# A minibinder against acyl carrier protein

The target is acyl carrier protein from Bacteroidota.

Target sequence: MERNELLNEFKTRLRPYVTDKEVLEDFDEQTHLTNDLHINSAHVIDVVLDVENAFDILIDDASFEKITTVGSCIDLIIEKTAEKLQ

Starting binder sequence: SLEEFAEALESFKEERGDDPLVLAAVEAFDFIEDVIENGDDDEDVREAEEQAYRKLRKILRILERQEQ

A model of the two together, with the target as the first chain:
């Protein structure tokens, strides 16, 4: 799956947890989940669960500190998908 | 186990009762207990229970790492 396709899919998984849809429209890889999208810490867990289900991957607790920006989340998805294929 | 989760959760409720993560863990735990007590066989309810269990486990691991 191409990176742009991952970005669009990830945006779909974020949409239920974002109150201000205007902020979501300005979405790019530098966008912070908590600082810019205002997703609270409990909902970050919901995003993780949705991503695990959608991409059929496991995101361990050590990886949670990497969940900061859209870009870091995409990098993590790619990493965990590659680990699954090994 | 759910019993081990209950013990850990009780400790975090005393220390950090207003933390959004703790509140979400309590909600997930209460949902799981309700499903167990009522014995609901609905497929949607069973899927929600599994999701709640995964959420509870992840939150407790995060809280434990923060205590390290």

All structures and binding outcomes described here are computed predictions, with no measurement behind them.

## The approach to helix 2

The binder's G17P mutant is predicted to bind about as well as the starting design, which remains the baseline. Proline restricts the backbone far more than glycine does, but neither makes a lasting contact with the target from this loop position.

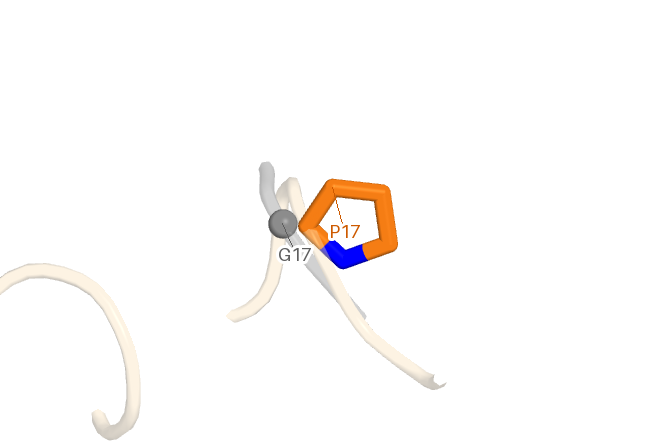
G17P, with the old side chain gray and the new one orange; target residues, blue in other close-ups, are too distant to be drawn. Each close-up shows one of several predicted models, with close polar atoms joined by dashes; the text counts only contacts that most of the models share.

The predicted affinity of P20D roughly equals that of the baseline, and the mutation is not kept. On binder helix 2, proline grazes target S41 and A42, while aspartate grazes target N40 and A42. Such marginal contact may explain why the added charge matters little.

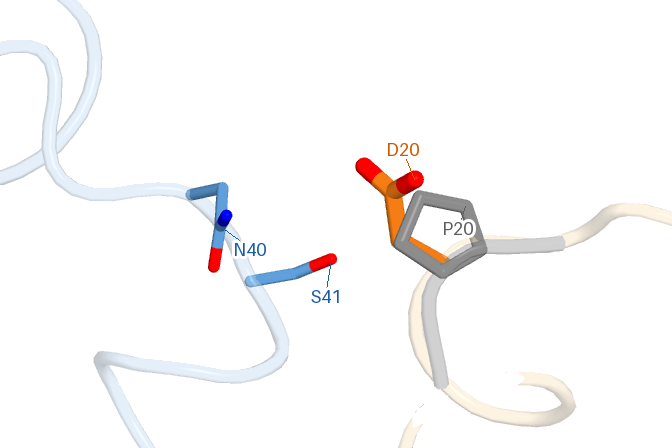
P20D beside target N40 and S41.

## Helices 2 and 3 against the target helix

Modelled binding under Q51H is essentially preserved, so the baseline stands. On binder helix 3, glutamine rests against target L49 and hydrogen-bonds to target N53. Histidine keeps the packing but bonds to target D46 instead, while binder I62 loses touch with target I45.

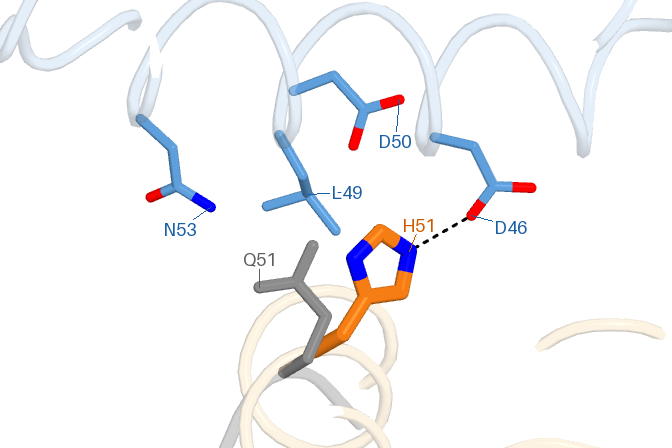
Q51H with target D46, L49, D50 and N53.

If the binder carries L21D+K55R, it is expected to bind far less strongly, and the pair is discarded. In the baseline, L21 lies against target S41, and K55 forms a salt bridge with target D46 while leaning on target L49. The mutant cannot be placed reliably on the target, so the effects of charging the leucine site and enlarging the lysine cannot be separated.

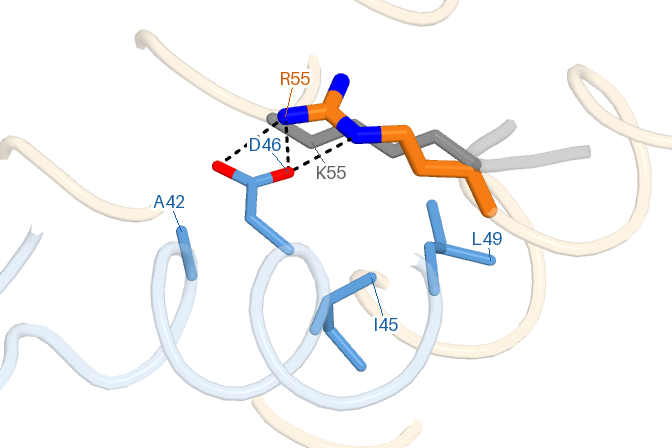
K55R with target A42, I45, D46 and L49.

A24L+K55R leaves a much weaker predicted binder and is also dropped. Binder A24 only brushes target A42, and the mutant has no dependable bound arrangement. Leucine may crowd the interface, although K55R, shared with the previous mutant, is also suspect.

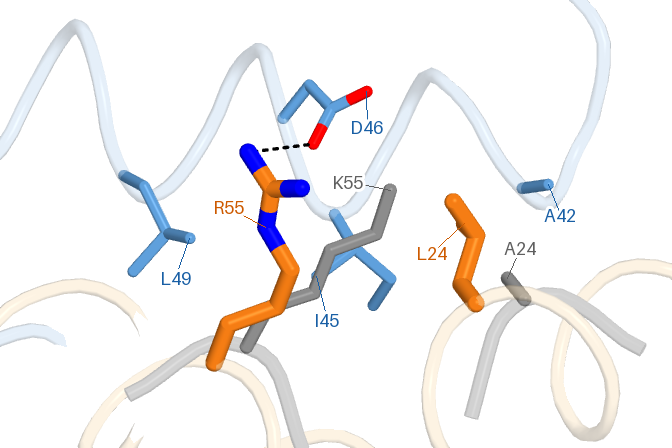
A24L+K55R with target A42, I45, D46 and L49.

The A24G+Q66R mutant is predicted to bind more avidly and becomes the baseline. Glycine still skims target A42, and arginine just reaches target F64, where glutamine had no steady partner. Binder K55 gains packing against target I45, while binder K58 and I62 lose contact with target F64 and I45, respectively. The helices may settle a little differently, but neither mutation can be credited alone.

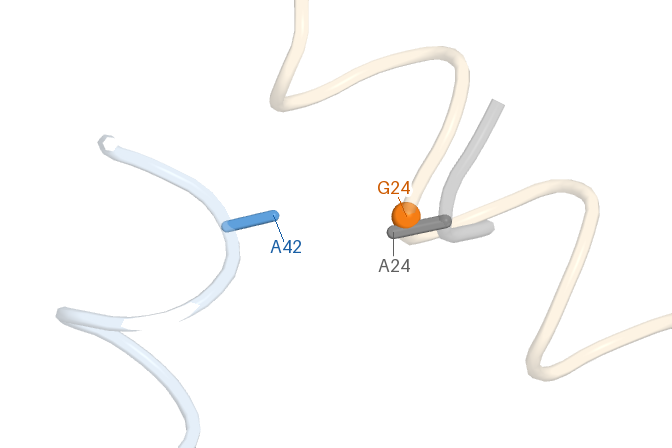
A24G beside target A42.

The computed affinity of K55R+R66D trails the new baseline by a wide margin, and neither mutation is retained. Binder K55 had covered target I45 and L49 while pairing with target D46; the mutant yields no trustworthy complex. K55R has now accompanied three large losses, suggesting that arginine's broad head fits poorly here, though each time a second mutation could contribute.

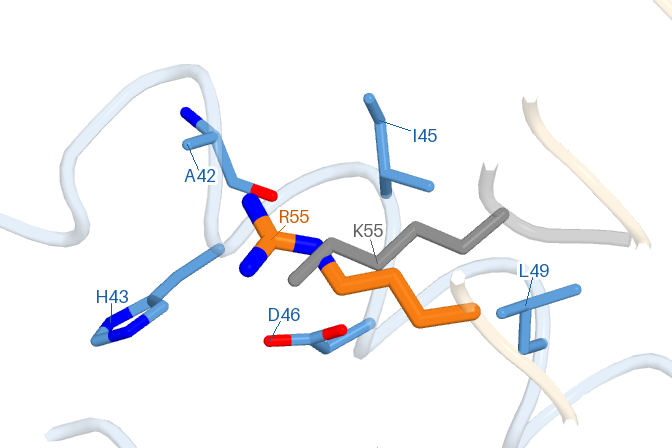
K55R with target A42, H43, I45, D46 and L49.

Predicted binding under K55M+K58H is severely impaired, so both lysines stay. Binder K58 normally lies across target I45, V48 and L49, forms a salt bridge with target E52 and hydrogen-bonds to the backbone of target I59. The mutant's placement is uncertain, but neutral methionine and a shorter, mostly uncharged histidine would probably forfeit the salt bridges to target D46 and E52.

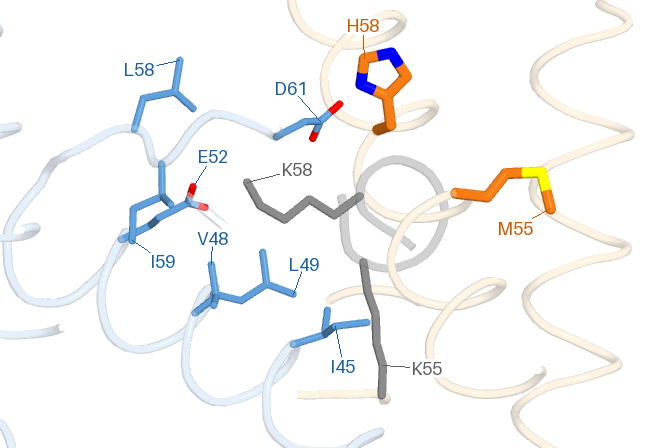
K55M+K58H with target residues including I45, V48, L49, E52 and I59.

## The C-terminal half of helix 3

With R65E+R66K, the binder is expected to hold the target less strongly, and the baseline is unchanged. Binder R65 had rested on target D61 and A62, and R66 had grazed target F64; neither replacement keeps a steady contact. Glutamate may be repelled by target D61, which now pairs with binder R61.

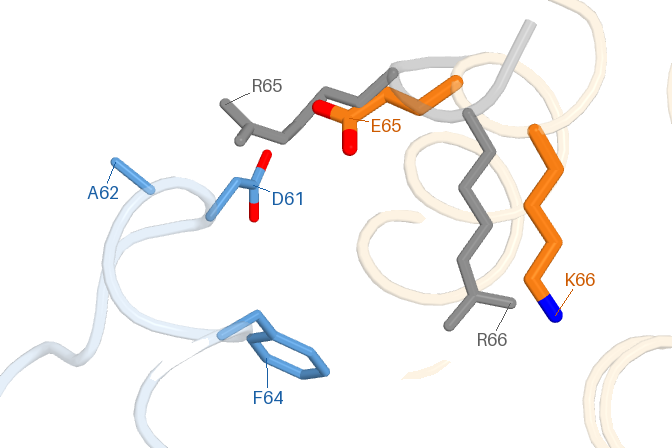
R65E+R66K with target D61, A62 and F64.

K58R+I62T makes the binder far weaker in the prediction and is set aside. Arginine keeps the links to target E52 and the I59 backbone and adds a salt bridge to target D61, but trades packing on target I45, V48 and L49 for F64. Threonine loses isoleucine's contact with target F64, and binder Q51 and R54 lose their hydrogen bonds to target N53. Extra charge pairing apparently cannot repay these losses.

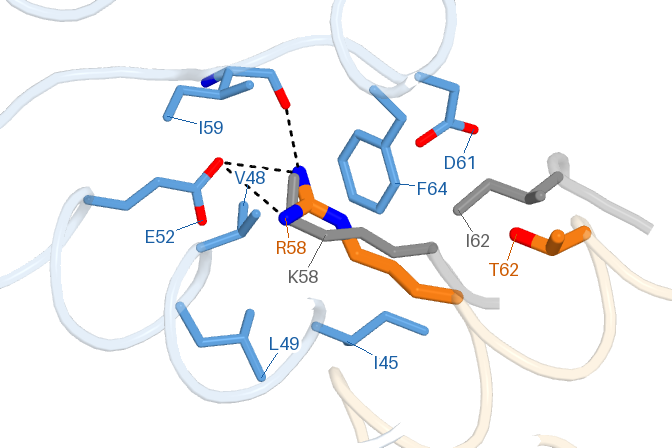
K58R+I62T with target I45, V48, L49, E52, I59, D61 and F64.

## Around target I45

The I59V mutant is predicted to bind less avidly than the baseline, so isoleucine stays. Both binder side chains touch target I45, but valine is one carbon smaller and probably fills the space less completely.

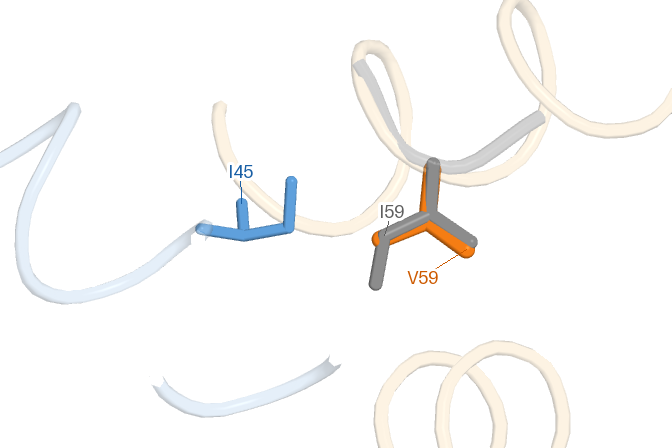
Binder I59V beside target I45.

The modelled affinity of L21T falls far below the baseline, and leucine is retained. In the baseline, binder L21 meets both target S41 and I45, whereas the mutant finds no convincing position on the target. Since this mutation is made alone, it suggests that the site needs more nonpolar reach than small, polar threonine offers, consistent with the earlier loss involving L21D.

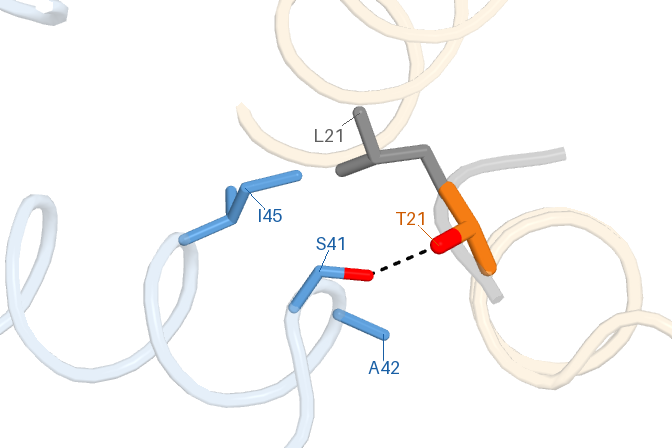
L21T with target S41, A42 and I45.

## The acidic flanks and the rim

Computed binding under P20N+R65K is impaired, and the pair is not carried forward. Asparagine only skirts target N40, S41 and A42. Lysine keeps arginine's charge but gives up its packing on target D61 and A62 for a glancing contact with target E65. Packing may therefore matter more than charge at binder position 65, although P20N could share the blame.

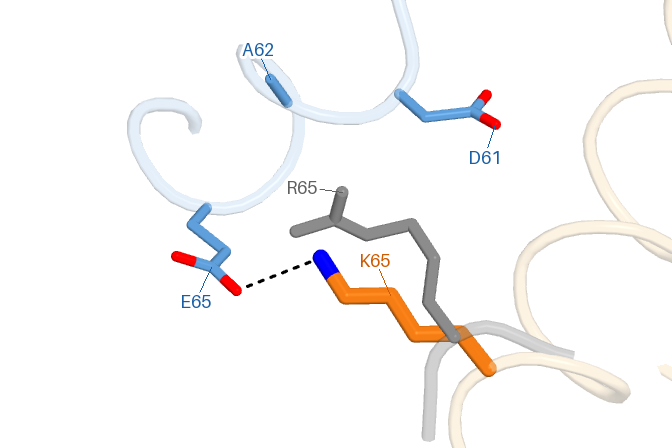
R65K with target D61, A62 and E65.

If Q51H is made in the A24G+Q66R background, the binder is predicted to bind more strongly, and this mutant becomes the baseline. As before, histidine stays against target L49 and moves the hydrogen bond from target N53 to D46. These local contacts do not explain why a formerly neutral mutation now helps, though this time no contact is lost elsewhere.

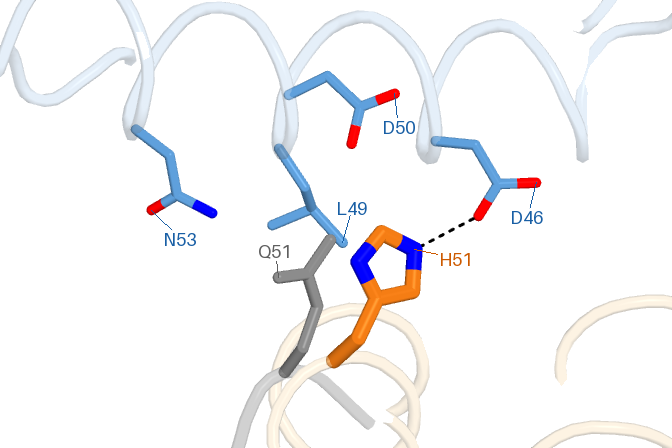
Q51H with target D46, L49, D50 and N53.

R65P leaves a weaker predicted binder and is rejected. The packing on target D61 and A62 disappears, and binder L21 loses target I45. Proline lacks the backbone hydrogen-bond donor that a helix uses, so it may also distort the end of helix 3.

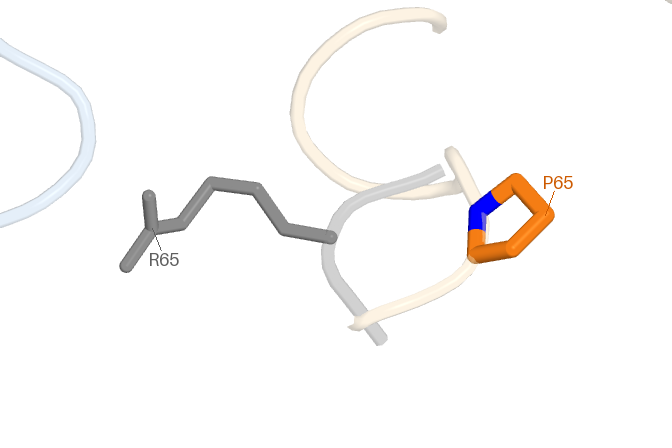
R65P, with the old binder overlaid on the new pose and no target residue near enough to draw.

The R65L mutant is expected to bind more avidly and is adopted as the baseline. Leucine preserves the packing on target D61 and A62, while new salt bridges join binder K58 to target D61 and binder R66 to target E65. A compact, helix-favoring side chain plausibly covers this patch while leaving the acidic groups available to its neighbors.

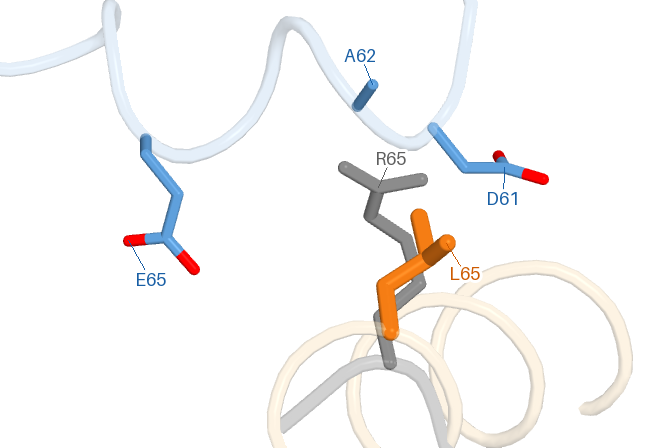
R65L with target D61, A62 and E65.

The predicted affinity of K58D lags far behind the baseline, so lysine remains. The mutation removes salt bridges to target E52 and D61, the hydrogen bond to the target I59 backbone, and packing on target I45 and V48. Aspartate touches target F64 but puts a negative charge close to target D61, where repulsion is likely. Binder R54 also loses its links to target E52 and N53.

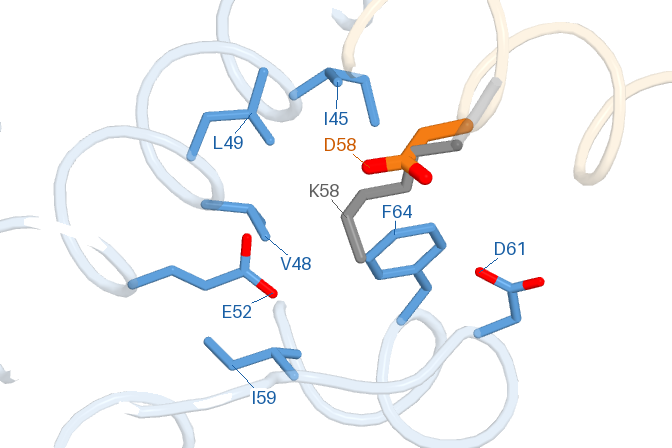
K58D with target I45, V48, L49, E52, I59, D61 and F64.

Modelled binding under L65F is impaired, and leucine is kept. Phenylalanine still meets target A62 but no longer packs against target D61, which also loses its salt bridge to binder K58. Hydrophobicity alone seems insufficient, and the rigid ring may be a poorer shape for this patch.

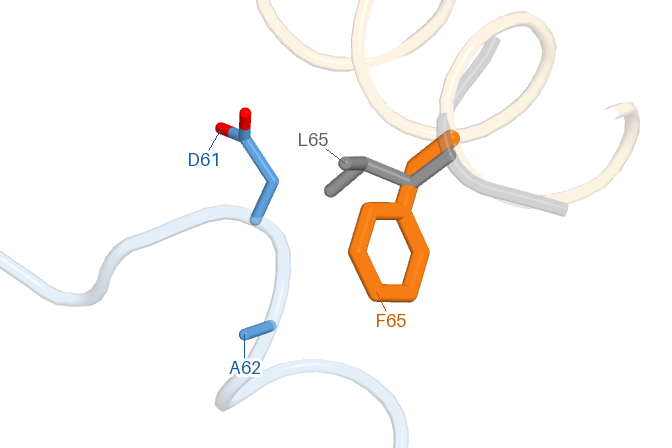
L65F with target D61 and A62.

With P20D+I36R, the binder is expected to bind about as strongly, and the baseline stands. Aspartate lightly touches target N40, S41 and A42, while binder position 36 makes no lasting target contact as either isoleucine or arginine.

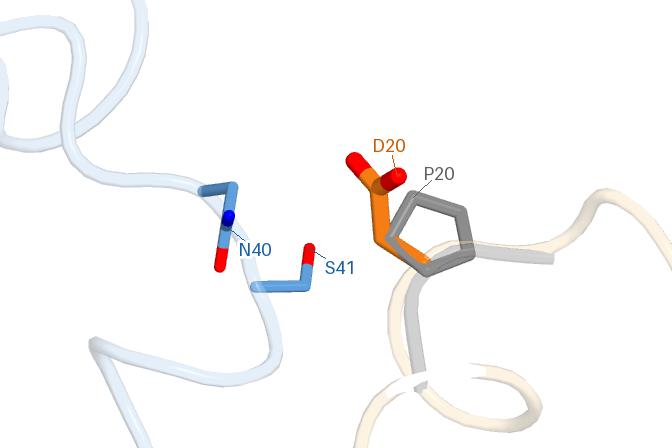
P20D beside target N40 and S41.

## The interface as a whole

The best design carries A24G+Q51H+R65L+Q66R. It is predicted to bind far better than the starting binder, through a confidently modelled interface.

Final binder sequence: SLEEFAEALESFKEERGDDPLVLGAVEAFDFIEDVIENGDDDEDVREAEEHAYRKLRKILRILELREQ

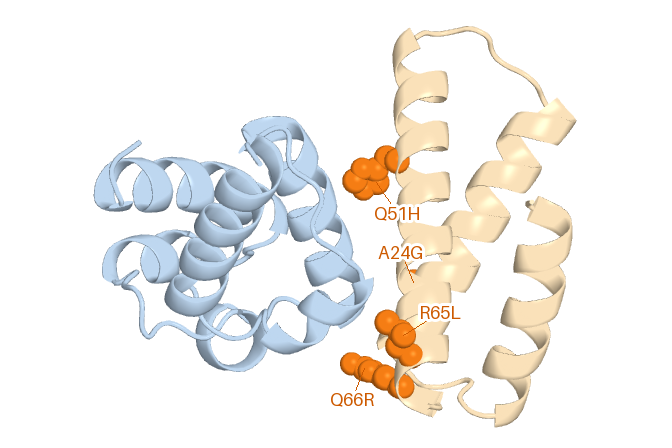
The final complex, with the target pale blue, the binder pale orange and the side chains that differ from the start as orange spheres.

The predictions favor a binder that covers the target's nonpolar I45, V48, L49 and F64 while pairing with the surrounding acids. Lysines at binder positions 55 and 58 do both jobs, laying their carbon chains on the patch and directing their charges to target D46 and to target E52 and D61, respectively. Binder R54 adds links to target E52 and N53, and binder H51 bonds to target D46, with both resting on target L49.

Full-sized aliphatic side chains are favored at binder positions 21 and 59, and probably 62, with leucine at 65 against target D61 and A62. Binder G24 and R66 are supported only as a pair, while positions 17, 20 and 36 appear tolerant. The predictions argue against shrinking binder L21 or I59, placing an acid at 58, or putting proline or phenylalanine at 65. Even arginine in place of either central lysine warrants caution, although that evidence comes only from double mutants.